Q: What chemical problem does this site on the sensor protein FixL, an oxygen-sensing kinase of nitrogen-fixing bacteria, pose for a nanobody?

A: It mixes grease with charge. The target's Leu81, Val83, Pro84 and Trp123 offer nonpolar and aromatic surface, while Lys82, Arg56, Arg75 and Arg127 bring positive charge, with Glu119 as an acidic spot. A binder has to cover the first without leaving the second unanswered. Everything said here about structures and effects is a plausible but untested prediction from a structural model.

Q: Here are the two chains, each numbered sequentially from its first residue.
Target, FixL: MASFDHEQLVAVIPDAVIVSGPDGRITFWNAAAERIFGFSAEEAIGQSLDLIIPERQRPAHWNGYEKTMQTGVTRYGTSLLKVPALHKDGSSLSIAFTVALMHDADGTISGIVAVVRDETERWQQDRELRRKLKELQAKVAE
Starting nanobody: EVQLVESGGGLVQAGGSLRLSCVASGIIDDNYYMAWYRQPPGNERDWVATIFSGGTYYADSVKGRFTVSRDNAKNTLYLQMNSLEPEDTATYYCWDGYIDIWGQGTLVTVSS

Structure prediction before any mutation:
Amino acid sequence: MASFDHEQLVAVIPDAVIVSGPDGRITFWNAAAERIFGFSAEEAIGQSLDLIIPERQRPAHWNGYEKTMQTGVTRYGTSLLKVPALHKDGSSLSIAFTVALMHDADGTISGIVAVVRDETERWQQDRELRRKLKELQAKVAE
Amino acid sequence: EVQLVESGGGLVQAGGSLRLSCVASGIIDDNYYMAWYRQPPGNERDWVATIFSGGTYYADSVKGRFTVSRDNAKNTLYLQMNSLEPEDTATYYCWDGYIDIWGQGTLVTVSS
């Protein structure tokens, strides 16, 4: 292929792509991240990942983040992680994500990339459908 | 689709121990953010403990006395409560933070 625009590829991906450095501050925030979390790239870049992490979840997140930075490995591999997250307006999100390590030219960890799918609406809709099904089944009781 | 059912509550003397269980109808493996909360009589629901991705975290009031664990083969979350005090009296709830669902709770009463 004569020219492959990796910047545009990441920019148009409908799942969020977020990169953070060794200190846990955001260094990249694509358009999907803006849509899903409500913060513009200008608002997010330079900020701590605490921006989108509910207060009660921060100890678990930072413990994992620090271990990854110290050891150079993630225990997650390609596993899909499932956690709550925080939208700019204060509402709760259900997100599923994977992480990968990024390295500088000398092999030092430069950051962590996360690819994040927002599953909030899916779970809200699934819960509502199941409630309606139970009500119908109770009425038909055979 | 996922239901959480707590059990193991009851009446216990101060200084005693109880083990609470939370059985999920679906998979709740290490990748799921799970927590225990408690609601003392007439009060708001307070965070107690969290388990996620091999790590465990505790509120200061229970640290050193309570241990959260999970058995992935049984889709069960546990809360081991030792050195119980009257102020631990509450309804204890299991929470799946990802799907945002709660169990119905199990009552723990600690008498002096």
The first step is Tyr33Arg, in CDR1. What is at stake?

A: The binder's Tyr33 lies against the target's Gln57, Val83 and Pro84, and its backbone pairs with that of Lys82. The mutation is predicted to be strongly deleterious, and the model finds no reliable placement for Arg33. A likely reason is that a charged chain replaces an aromatic ring on largely nonpolar surface. The starting design remains the working design.

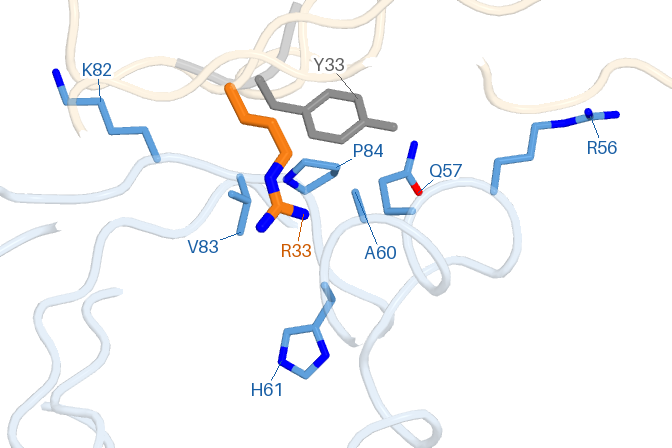
Tyr33Arg in the binder, with the old side chain in gray, the new one in orange, and the target's Gln57, Lys82, Val83 and Pro84 among the residues in blue. Here and below, any dashes link polar atoms that lie close in one sampled model; the text counts only contacts that most of the models share.

Q: Next door in CDR1, Tyr32Phe removes only a hydroxyl. Does that matter?

A: Tyr32 both hydrogen-bonds to and rests against the target's Lys82. Phe32 underperforms in silico, by a clear margin, and its position is not predicted with confidence. Phenylalanine keeps the ring but cannot make the hydrogen bond, which probably explains the loss. Tyr32 stays.

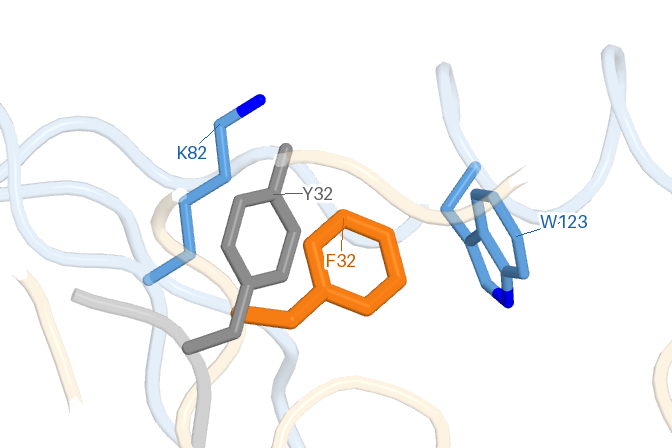
Tyr32Phe in the binder, with the target's Lys82 and Trp123.

Q: The following step moves to CDR3, with Tyr98Asp. What did the tyrosine do?

A: A great deal: it contacts the target's Lys82, Val83, Ser94, Ile95 and Trp123, hydrogen-bonds to Glu119 and Trp123, and its backbone bonds to Ser94. With Asp98, computed binding goes down sharply, and no dependable pose emerges. The short acid lacks the ring that covered this surface, and its negative charge may sit poorly near Glu119. The working design is unchanged.

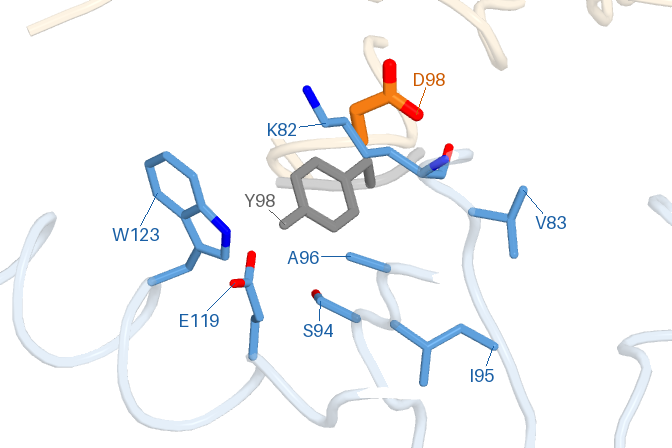
Tyr98Asp, with the variant laid onto the earlier design's pose, beside the target's Lys82, Ile95, Glu119 and Trp123.

Q: And Tyr98Ser, which is small and uncharged?

A: The same tyrosine contacts are at risk. Serine is predicted to be deleterious too, though less severely than aspartate, and again the model is unsure where it goes. Since serine has no charge, lost size and aromaticity are the likelier common cause. Tyr98 is retained.

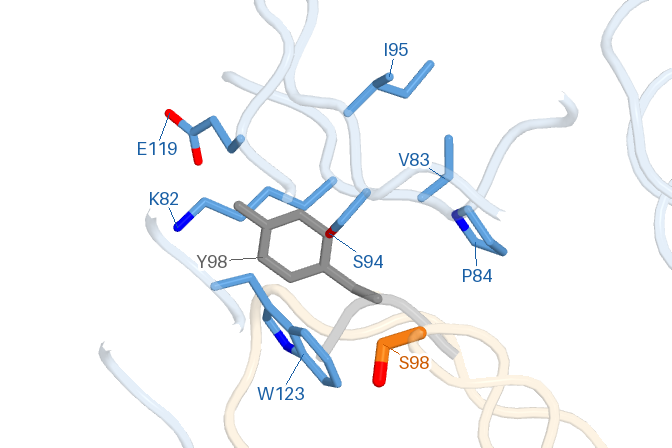
Tyr98Ser in the binder, with the target's Lys82, Ser94, Glu119 and Trp123 among the residues drawn.

Q: Now CDR2: Phe52Ile trades an aromatic side chain for a branched aliphatic one. What follows?

A: Phe52 leans on the target's Val83. The mutation is predicted to be neutral, so it is not carried forward. Ile52 touches Tyr76 and Leu81 instead, and the binder's Asn31 gains a hydrogen bond to the backbone of Leu80. Presumably one nonpolar side chain substitutes adequately for another here.

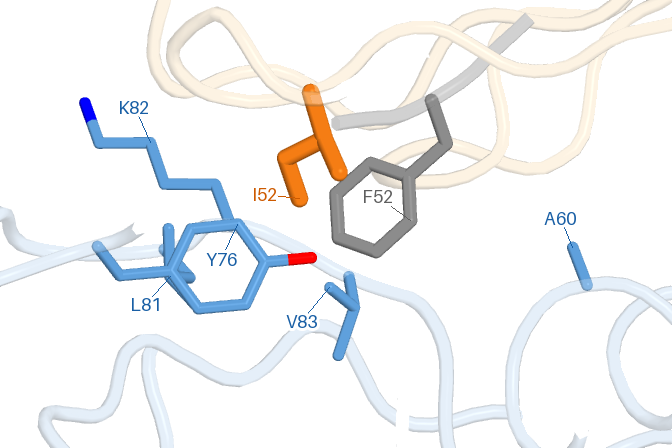
Phe52Ile in the binder, with the target's Tyr76, Leu81 and Val83 among the residues drawn.

Q: Back to position 32, this time with Tyr32Arg. What happens beside that lysine?

A: The tyrosine's hydrogen bond and packing on the target's Lys82 are what is being exchanged. Arg32 outperforms the working design in silico and is carried forward. That is surprising, because it places one positive charge near another. The binder's Asp29 gains a salt bridge with Lys82, and Tyr98 now also touches Glu119; these may compensate, but the contacts don't fully explain the gain.

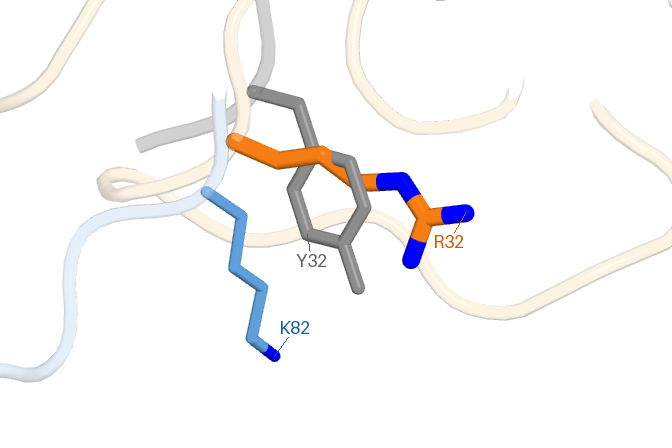
Tyr32Arg in the binder, with the target's Lys82.

Q: With Arg32 in place, the next step is Gly97Asp in CDR3. What was the glycine doing?

A: Very little directly; it only grazes the target's Val83 and Pro84. Even so, Asp97 makes computed binding go down by a large amount, and the interface is no longer predicted with confidence. An acid facing nonpolar neighbors is one possible reason. Gly97 remains.

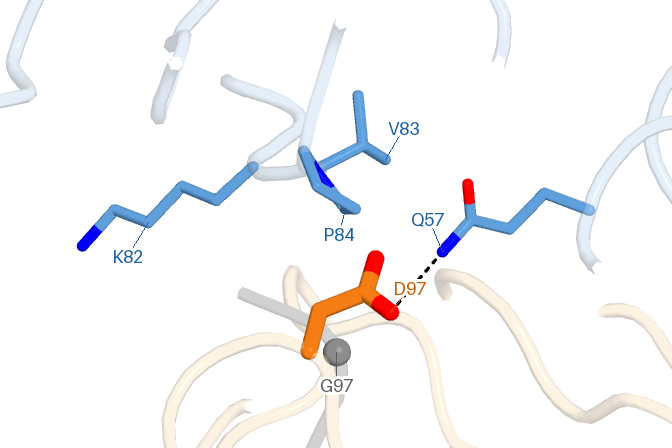
Gly97Asp in the binder, with the target's Gln57, Lys82, Val83 and Pro84.

Q: Asn31Lys adds a positive charge in CDR1. How does it fare?

A: Asn31 packs against the target's Leu81, and its backbone pairs with that of Lys82. Lysine is predicted to be strongly deleterious. The backbone pairing survives, but Lys31 rests on Ser79 rather than Leu81. Around it, the binder's Tyr33 loses Pro84 and Tyr57 loses Ala60, although Tyr33 and Trp47 gain contact with Ala60 and Tyr37 bonds to Arg56's backbone. More positive charge near Lys82 is a plausible culprit. The working design keeps Asn31.

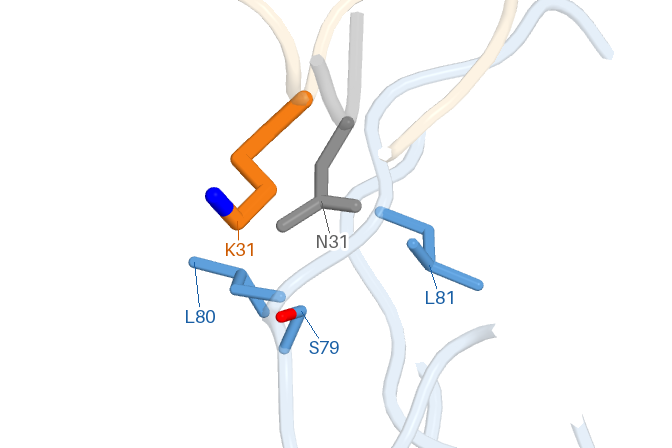
Asn31Lys in the binder, with the target's Ser79, Leu80 and Leu81.

Q: Position 97 again: Gly97Phe offers grease instead of charge. Is that any different?

A: The glycine's slight contact with Val83 and Pro84 is again the starting point. Phe97 underperforms badly in silico, with no trustworthy pose. As acidic and aromatic replacements both fail, the shared problem may be having any sizable side chain where glycine fits. Gly97 stays.

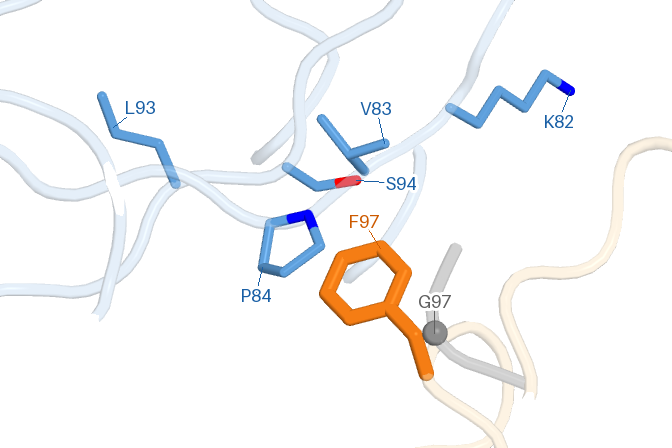
Gly97Phe in the binder, with the target's Val83, Pro84, Leu93 and Ser94 among the residues drawn.

Q: In CDR2, Tyr57Asp puts an acid near the target's basic residues. Does it pay?

A: Tyr57 covers the target's Ala60 and Asn63. The mutation is predicted to be deleterious, despite new salt bridges from Asp57 to Lys67 and Arg75. Trp47 picks up Ala60 and Asn63, and Tyr37 bonds to Arg56's backbone, but Asn31 loses Leu81 and Tyr33 loses Pro84. The new charge pairs apparently don't repay the lost nonpolar contact. Tyr57 is kept.

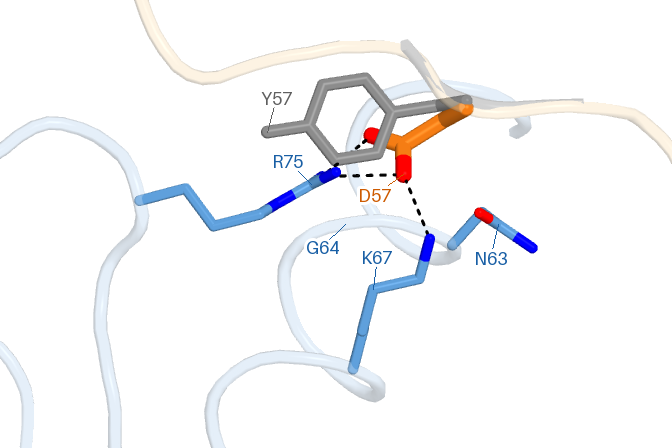
Tyr57Asp, with the old binder laid onto the new pose, beside the target's Asn63, Gly64, Lys67 and Arg75.

Q: Arg32Glu reverses the charge at position 32. What changes?

A: Arg32 sits near the target's Lys82, like charge by like. With Glu32, computed binding goes up, and the mutation joins the working design. Glu32 now packs on Lys82, and the binder's Ile101 gains contact with Arg127. Opposite charges attract, which likely helps, though no salt bridge is predicted for Glu32 itself.

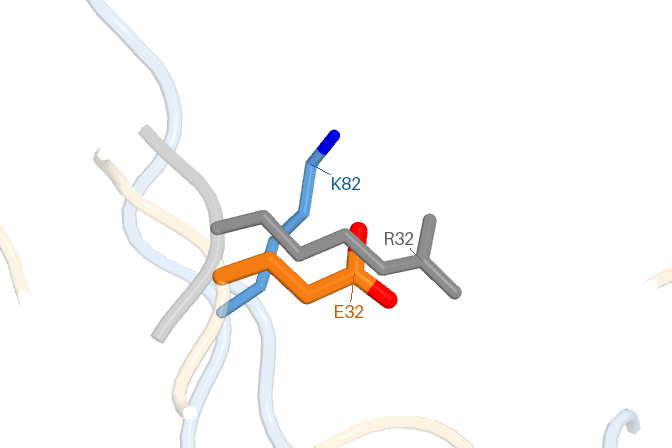
Arg32Glu in the binder, with the target's Lys82.

Q: Ser53Asp, in CDR2, would put an acid beside an arginine. Does the same logic hold?

A: Ser53 hydrogen-bonds to the target's Arg75 through both its side chain and its backbone. Asp53 is nevertheless predicted to be highly deleterious, and its placement is uncertain. Charge attraction alone would suggest otherwise, and the contacts give no clear reason. Ser53 remains.

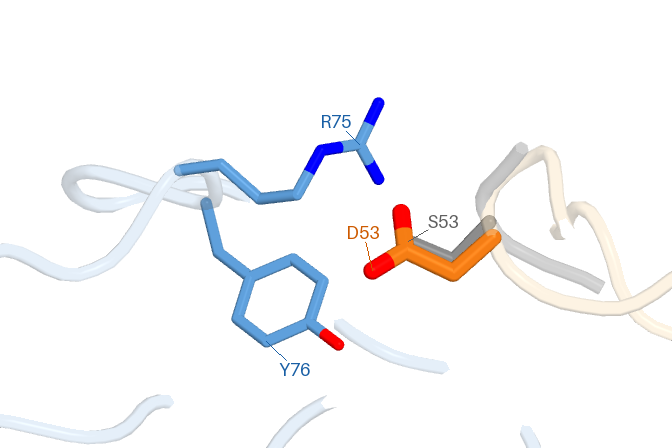
Ser53Asp, with the variant laid onto the earlier design's pose, beside the target's Arg75 and Tyr76.

Q: Ile99Arg brings a long, charged side chain into CDR3. What does it do?

A: Ile99 packs on the target's Trp123, and its backbone hydrogen-bonds to Arg127. The arginine outperforms it in silico and is carried forward. Arg99 preserves both interactions, while Tyr98 loses its packing on Ser94. The contacts therefore don't account for the improvement; at most, arginine's long chain can still lie against an aromatic ring.

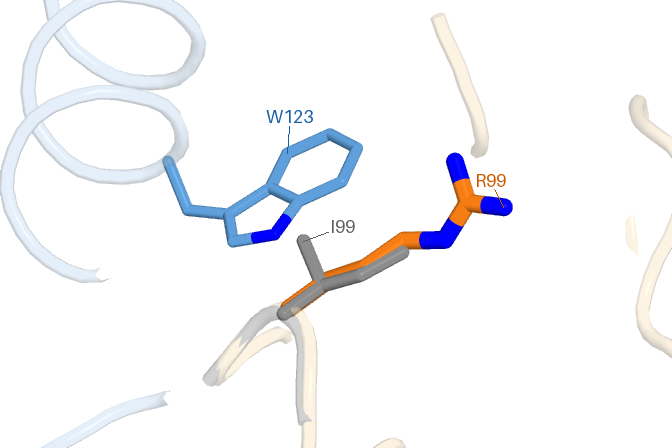
Ile99Arg in the binder, with the target's Trp123.

Q: Tyr98Asp returns, now alongside Glu32 and Arg99. Does the new background rescue it?

A: Here Tyr98 packs on the target's Lys82, Ile95, Ala96, Glu119 and Trp123, hydrogen-bonds to Glu119, and bonds to Ser94 through its backbone. Asp98 again sends computed binding down steeply, without a reliable pose. The loss of a broad aromatic surface remains the simplest explanation. Tyr98 holds its place.

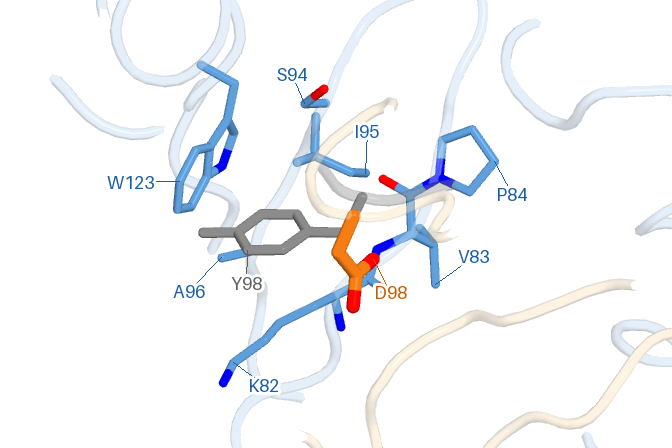
Tyr98Asp, with the variant laid onto the earlier design's pose, beside the target's Lys82, Ile95, Ala96 and Trp123.

Q: And Tyr98Asn, polar but neutral?

A: It puts the same set of tyrosine contacts at stake. Asparagine is predicted to be severely deleterious: the nanobody adopts a different pose, in which Asn98 touches only Trp123. A small polar side chain probably cannot cover what tyrosine does. The working design is unchanged.

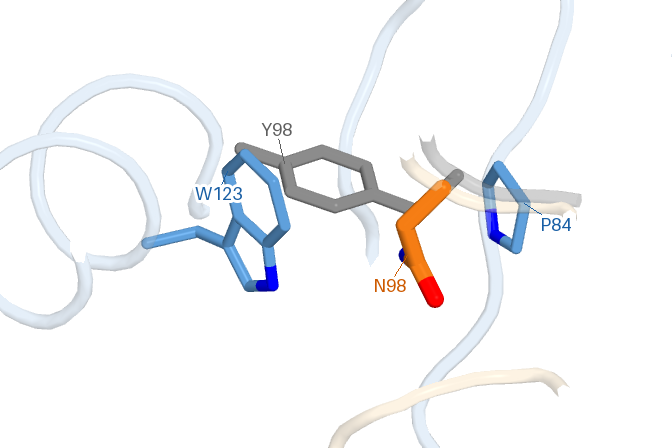
Tyr98Asn, with the old binder laid onto the new pose, beside the target's Pro84 and Trp123.

Q: Which design stands as the overall best?

A: The one carrying Tyr32Glu and Ile99Arg relative to the start, which it far outperforms in silico.
Best design: EVQLVESGGGLVQAGGSLRLSCVASGIIDDNEYMAWYRQPPGNERDWVATIFSGGTYYADSVKGRFTVSRDNAKNTLYLQMNSLEPEDTATYYCWDGYRDIWGQGTLVTVSS

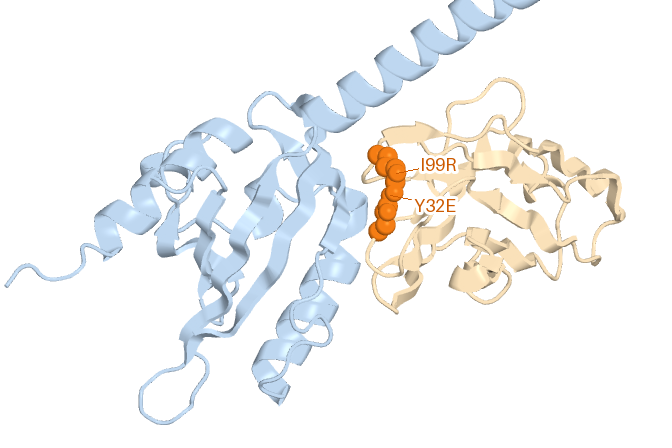
The whole complex, with the target in pale blue, the binder in pale orange, and the side chains at positions 32 and 99 as orange spheres.

Q: So what does this target want from a binder?

A: The predictions favor a tyrosine at position 98 above all: aspartate, serine and asparagine all fail to replace its reach across Lys82, Ile95 and Trp123 and its bond to Glu119. Tyr33 and Tyr57 also appear to earn their places as aromatic cover, against Val83 and Pro84 and against Ala60 respectively, though each rests on a single substitution. Position 52 seems to need only something nonpolar.

Beside Lys82, position 32 favors a polar or charged end, with glutamate best, arginine next, then tyrosine, and phenylalanine worst. Arginine suits position 99, for reasons the contacts leave open. Asn31 and Ser53 are best left alone, as is Gly97, where both larger side chains fail.

What to avoid is adding charge by rule. Acids at 53, 57, 97 and 98 are all predicted to hurt, even where basic residues lie close, and so is lysine at 31. Charge seems to help only where it doesn't cost the contacts that hold the interface together.